# Reading an antibody interface on a bacterial acylphosphatase

The starting design is an antibody Fv that sits across the loops of a bacterial acylphosphatase and onto an adjoining helix.

Target: MKTGMHCVIYGRVQGVGFRQSTQKKAQALGVGGWVRNCENGSVELVAAGEQVAVQALVDWLEQGPLLAEVTQLEINPLTHFESFETFKVMAD

Starting design: VH: QVQLQESGPGLVKPSETLSLTCTVSGGSYSKYPDSWIRQPPGKGLEWIGYISYKGNTKYNPSLRSRVTISVDTSKNQFSLKLSSVTAADTAVYYCARYSTSDDEPYQPEIIWGQGTMVTVSS VL: DIQMTQSPSSLSASVGDRVTITCQASQDDGAYLNWYQQKPGKAPKLLIYDDDDLHTGVPSRFSGSGSGTDFTFTISSLQPEDIATYYCQQVSLDNTTFGLGTKVDIK

Binder residues are marked HC (heavy chain) or LC (light chain), numbered sequentially along each chain. Other numbered residues are the target's. All structures and binding effects here come from computation, with no measurement behind them.

The HC covers strand residues Arg12 and Glu69, while the LC reaches Arg19 and Lys24 on the helix. Both meet Gly15, Leu66 and Leu67. Each variant is compared with its parent, the best design so far.

## 1. LC Asp28 to Trp, LC Asp51 to His

Per the model, this pair probably lowers affinity sharply. LC Asp28 forms a salt bridge with Lys24 in the parent, while LC Asp51 only grazes Gln20. Tryptophan cannot supply that charge pairing, a plausible cost, but the variant has no reliable placement to inspect.

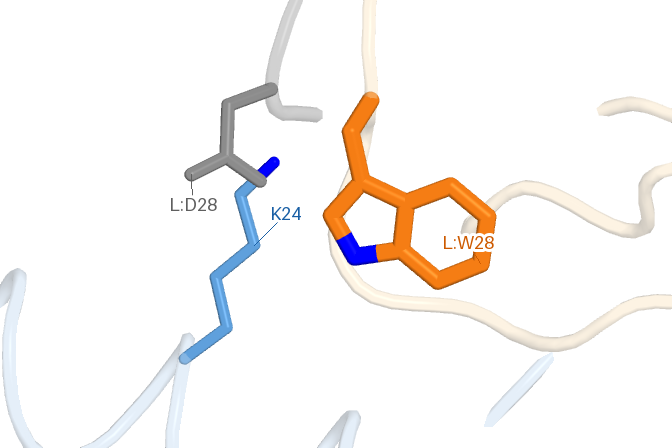
LC Asp28 to Trp beside Lys24, with the old side chain gray, the new one orange and target residues blue. Each close-up shows one of several predicted models, with close polar atoms joined by dashes; a bond that most other predictions lack is treated as absent in the text.

## 2. HC Ser101 to Ile, LC Gly30 to Val

Binding strength for this variant seems much higher than for the parent in the model. HC position 101 makes no lasting contact either way. LC Gly30 brushes Ser21 and Lys24, whereas the valine hydrogen-bonds to Lys24 through its backbone. LC Leu93 also settles against Ser21, though HC Tyr106 loses its bond to the Glu39 backbone.

Valine may steady the loop by restricting backbone freedom, but neither substitution is tested alone. Both carry forward.

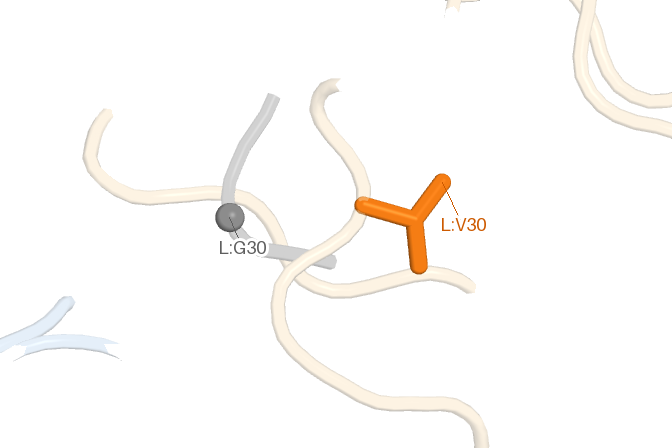
LC Gly30 to Val, with the old binder laid onto the new pose and no target residue near enough to draw.

## 3. HC Lys54 to Tyr, HC Glu109 to Gln

Carrying these substitutions, the binder is predicted to attach far less firmly. HC Lys54 skims Glu69 and Val70, and the tyrosine skims only Glu69. HC Gln109 loses the glutamate's faint contact with Arg12. Each substitution removes a charge opposite to a nearby target charge, so weaker long-range attraction may contribute. The parent stays.

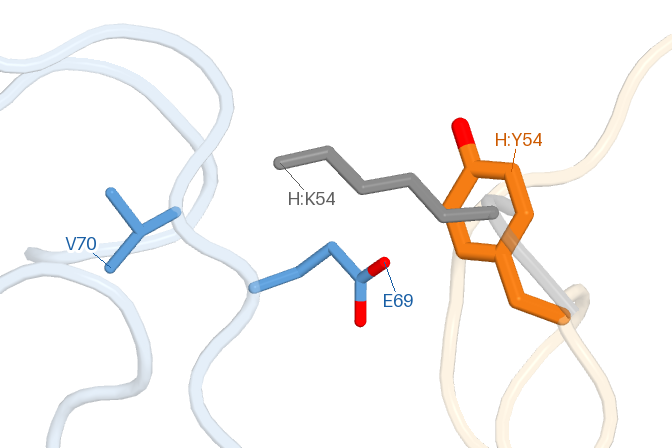
HC Lys54 to Tyr, with Glu69 and Val70.

## 4. HC Glu104 to Tyr, HC Pro108 to Thr

The model suggests that this pair cuts affinity heavily. HC Tyr104 loses the glutamate's marginal contact with Glu39. HC Thr108 keeps proline's contact with Gly15 and adds hydrogen bonds to Arg12 and the Gly15 backbone. However, HC Pro33 leaves Glu69, and HC Ser99 loses its backbone bond to Arg12. Proline's rigidity may matter more than the added bonds.

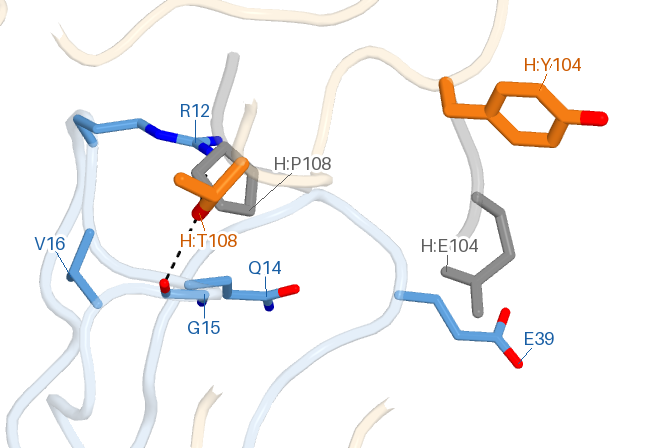
HC Pro108 to Thr and HC Glu104 to Tyr, with Arg12, Gly15 and Glu39.

## 5. HC Tyr98 to Asp, HC Pro108 to Leu

Predicted binding strength seems far below the parent's. HC Tyr98 lies against Arg12 and Leu67, while the aspartate gains a salt bridge to Arg12 but gives up Leu67. HC Leu108 contacts Arg12 instead of Gly15. The new charge pair apparently cannot offset the lost aromatic surface, the lost proline, or both.

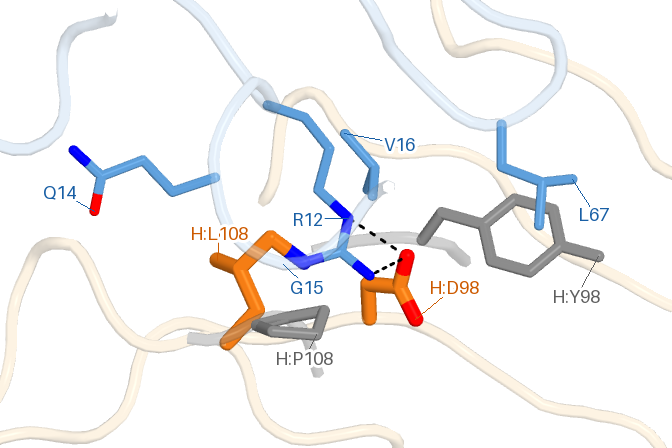
HC Pro108 to Leu and HC Tyr98 to Asp, with Arg12, Gly15 and Leu67.

## 6. HC Pro108 to Leu, LC Leu93 to Glu

With these substitutions, the binder is expected to hold much less firmly. HC Leu108 preserves the Gly15 contact this time. LC Glu93 abandons leucine's contact with Ser21 and only brushes Lys25, Trp60 and Leu66, a partly greasy patch that may suit a carboxylate poorly. As in variant 5, HC Tyr106 loses Asn40, hinting that HC Pro108 helps position its loop.

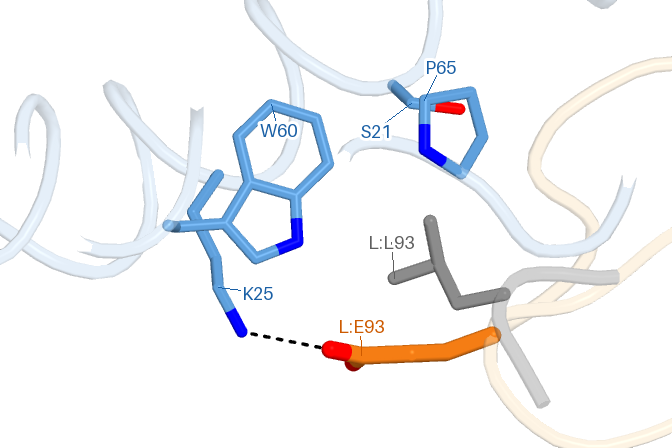
LC Leu93 to Glu, with Ser21, Lys25, Trp60 and Pro65.

## 7. HC Tyr106 to Ser, LC Tyr32 to Phe

Per the model, this combination probably weakens affinity greatly, leaving the complex's arrangement uncertain. In the parent, HC Tyr106 covers Gln14, Asn40 and Gly41, and LC Tyr32 rests on Val16 and Gly17. Serine removes a broad ring and phenylalanine removes a hydroxyl. Either loss could be responsible.

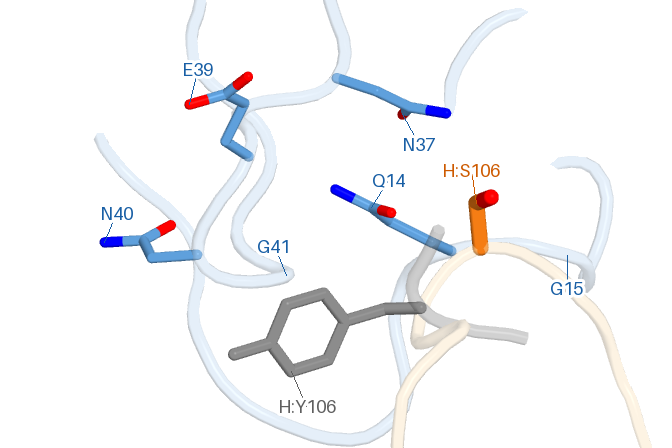
HC Tyr106 to Ser, with Gln14, Asn40 and Gly41.

## 8. HC Tyr98 to Pro, LC Ala31 to Glu

This variant's computed binding seems much weaker than the parent's, and no dependable pose emerges. Proline removes the HC ring that meets Arg12 and Leu67, and it constrains the backbone. LC Ala31 sits at the edge of Gln20, Ser21 and Lys24, where glutamate may be too large despite the nearby positive charge.

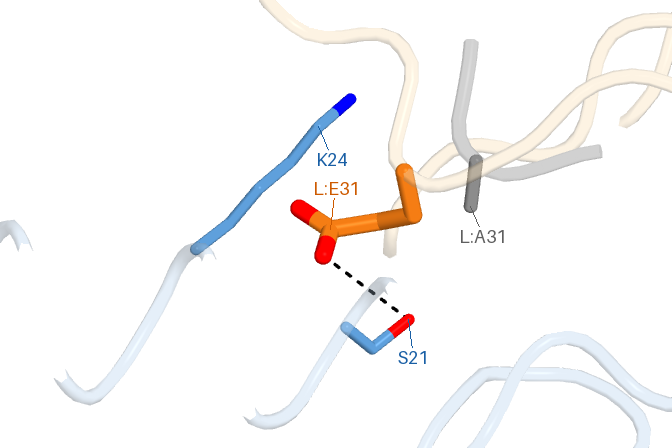
LC Ala31 to Glu, with Ser21 and Lys24.

## 9. HC Ser99 to Trp, LC Leu93 to Tyr

Carrying this pair, the binder is predicted to grip far more loosely. The parent's HC Ser99 bonds to Arg12 through its backbone, and LC Leu93 touches Ser21. Bulky rings could crowd either site, though the model cannot place this variant well enough to tell.

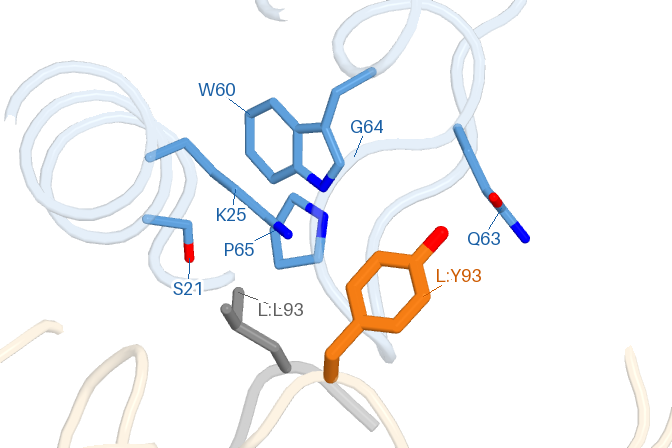
LC Leu93 to Tyr, with Ser21, Lys25, Trp60 and Pro65.

## 10. HC Pro33 to Leu, HC Asp102 to Ser

According to the model, these substitutions probably boost affinity. HC Pro33 reaches only Glu69, whereas leucine spans Arg12, Leu67 and Glu69. It plausibly fills space between Leu67 and the aliphatic stems of the charged residues. HC Lys31 gains contact with Gly11 and a backbone bond to Arg12, while HC Ser99 loses its own.

HC position 102 stays clear of the target, though removing its charge could still contribute. Both substitutions carry forward.

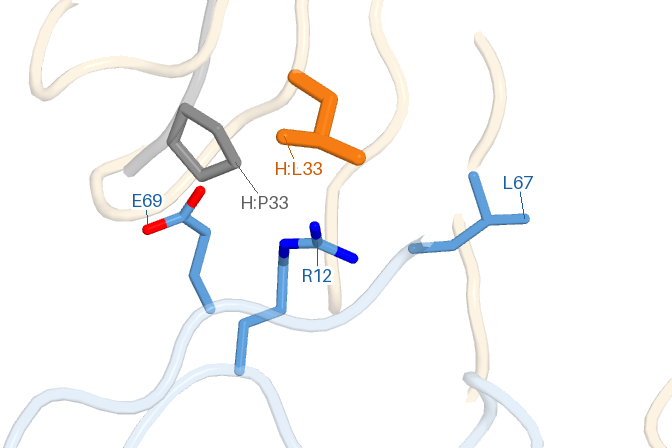
HC Pro33 to Leu, with Arg12, Leu67 and Glu69.

## 11. HC Lys31 to Gly, HC Lys54 to Ser

Modelled binding strength seems about level with the parent's. HC Gly31 gives up lysine's close fit against Gly11, Arg12 and Thr71 but keeps the backbone bond to Arg12. HC Ser54 hydrogen-bonds to Glu69, replacing lysine's bond to the Val70 backbone. Neither lysine looks essential, unless the two effects cancel. The parent stays.

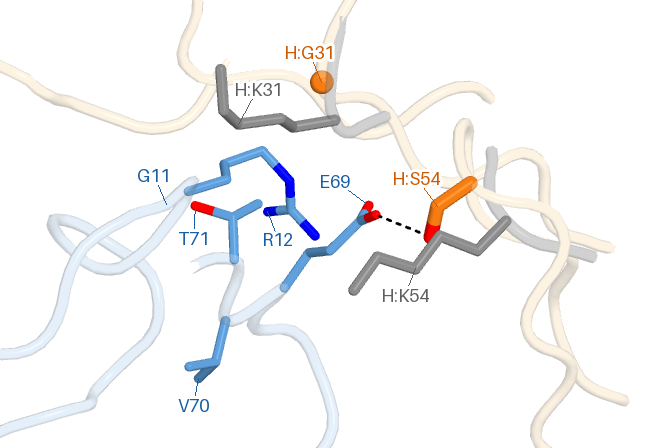
HC Lys31 to Gly and HC Lys54 to Ser, with Gly11, Arg12, Glu69, Val70 and Thr71.

## 12. HC Asp103 to Arg, LC Ala31 to Leu

The binder is expected to attach much less firmly with this pair. HC position 103 has no stable contact in either form. LC Leu31 trades alanine's Ser21 contact for Gln20 and Lys24, and the Fv shifts, with HC Lys31 losing Gly11, Thr71 and its Arg12 bond. The larger side chain may lever the binder out of position, consistent with variant 8.

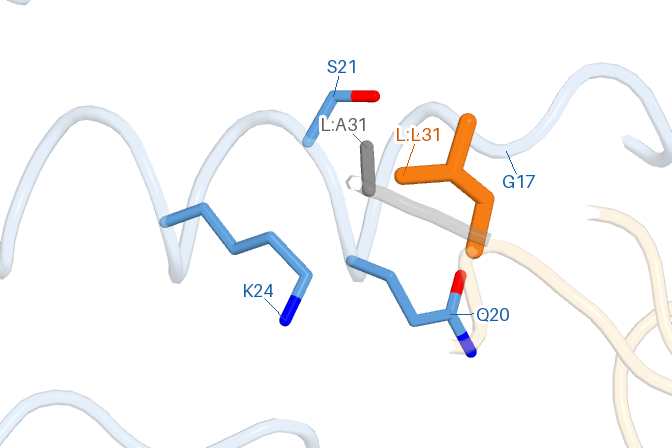
LC Ala31 to Leu, with Gln20, Ser21 and Lys24.

## 13. HC Ser99 to Asn, HC Thr100 to Gly

Per the model, this pair probably lowers affinity. HC Asn99 loses serine's light touch on Arg12, and HC Gly100 only grazes the arginine that threonine rests against. LC Asp50 gains a salt bridge to Arg19 and a backbone bond to Gln20, apparently too little to compensate.

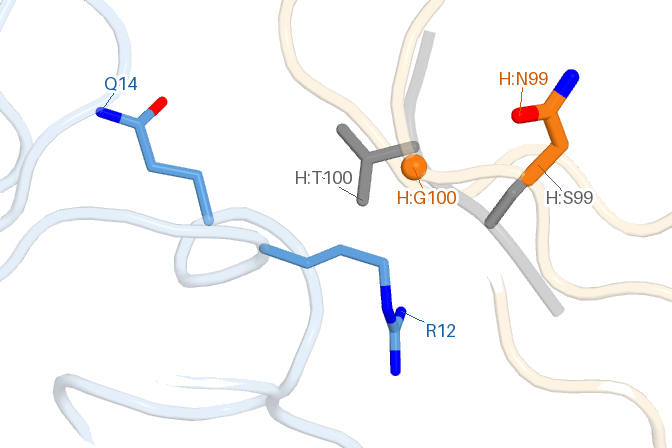
HC Thr100 to Gly and HC Ser99 to Asn, with Arg12 and Gln14.

## 14. LC Val30 to Asn, LC Tyr49 to Leu

Binding strength seems far lower than the parent's in this prediction. LC Asn30 moves the backbone bond from Lys24 to Lys25 and meets Trp60. At framework position 49, LC leucine loses tyrosine's contact with Gly15. The binder shifts and HC Lys31 loses its Arg12 bond, suggesting that one or both original residues help align the two chains on the target.

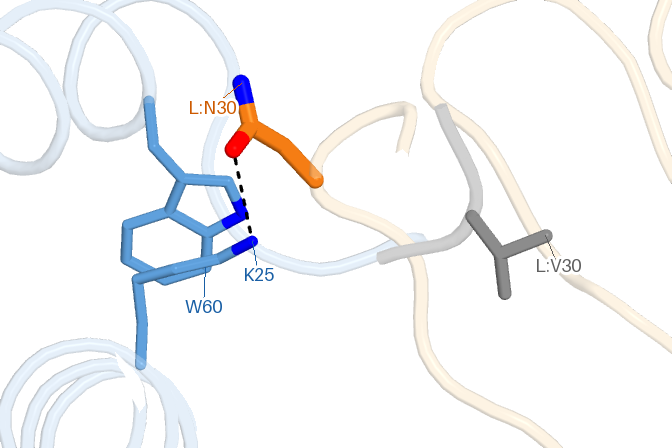
LC Val30 to Asn, with the old binder laid onto the new pose beside Lys25 and Trp60.

## 15. HC Lys54 to Phe, LC Asp50 to Asn

Carrying these changes, the binder is predicted to attach far less firmly. HC Phe54 lies against Glu69 and Thr71 but lacks lysine's bond to Val70. LC Asn50 keeps the Gly17 backbone bond but loses Gly15, and LC Asp53 loses its Arg19 salt bridge. Alongside variants 3 and 11, this suggests HC position 54 accepts a small polar residue more readily than a ring.

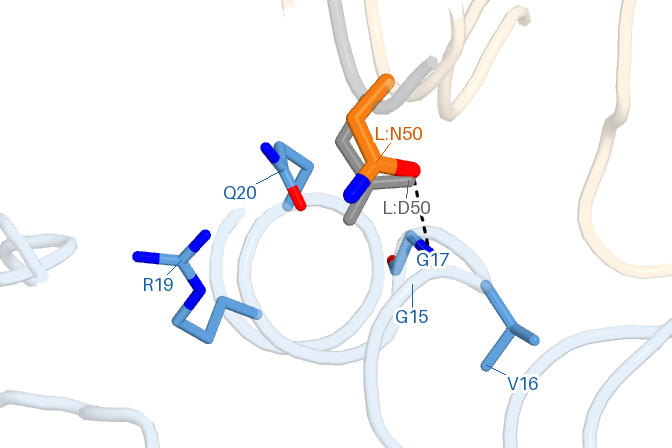
LC Asp50 to Asn, with Gly15, Gly17 and Arg19.

## 16. HC Ser99 to Pro, HC Thr100 to Ser

The model indicates that this pair probably reduces affinity steeply. HC Pro99 brushes Arg12 just as serine does, while HC Ser100, lacking threonine's methyl, retains only a faint contact there. HC Lys31 loses Thr71 and its Arg12 bond. Proline may distort the loop, but the direct contacts hardly explain so large a drop.

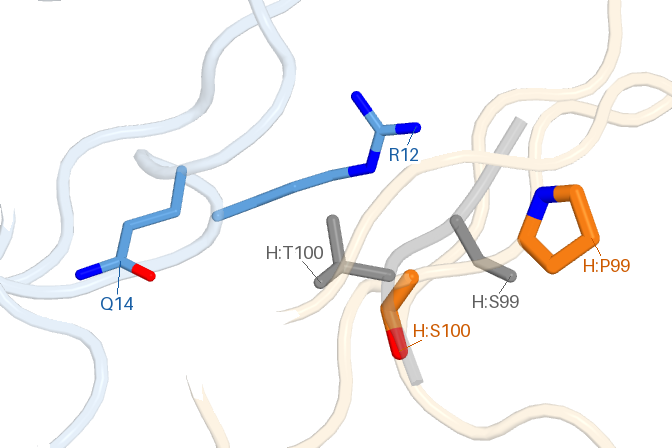
HC Thr100 to Ser and HC Ser99 to Pro, with Arg12 and Gln14.

## What this target wants

Variant 10 is the overall best, with predicted binding far stronger than the start's. It carries HC Pro33 to Leu, HC Ser101 to Ile, HC Asp102 to Ser and LC Gly30 to Val.

Final design: VH: QVQLQESGPGLVKPSETLSLTCTVSGGSYSKYLDSWIRQPPGKGLEWIGYISYKGNTKYNPSLRSRVTISVDTSKNQFSLKLSSVTAADTAVYYCARYSTISDEPYQPEIIWGQGTMVTVSS VL: DIQMTQSPSSLSASVGDRVTITCQASQDDVAYLNWYQQKPGKAPKLLIYDDDDLHTGVPSRFSGSGSGTDFTFTISSLQPEDIATYYCQQVSLDNTTFGLGTKVDIK

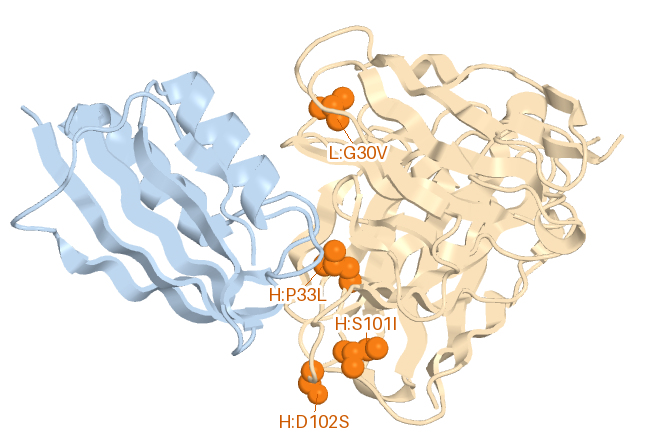
The final complex, with the target pale blue, the binder pale orange and side chains that differ from the start as orange spheres.

Every substitution came paired, so individual preferences remain inferences. The predictions favor covering Arg12, Leu67 and Glu69 with aliphatic HC Leu33, supported by HC Thr100 and a backbone bond from HC position 31 to Arg12. They favor keeping the rings of HC Tyr98, HC Tyr106, LC Tyr32 and LC Tyr49, along with HC Pro108 against Gly15. Leu66 stays covered by HC Tyr50 and LC Val91, which were never varied.

Along the helix, the predictions favor LC Val30, small LC Ala31 and nonpolar LC Leu93, with aspartates at LC positions 28 and 53 facing Lys24 and Arg19, and LC Asp50 against Gly15 and Gly17.

They argue against rings at HC position 54, bulk at LC position 31, and replacing HC Ser99 or HC Pro108. An extra hydrogen bond or salt bridge appears to be a poor trade when it disturbs the fit elsewhere.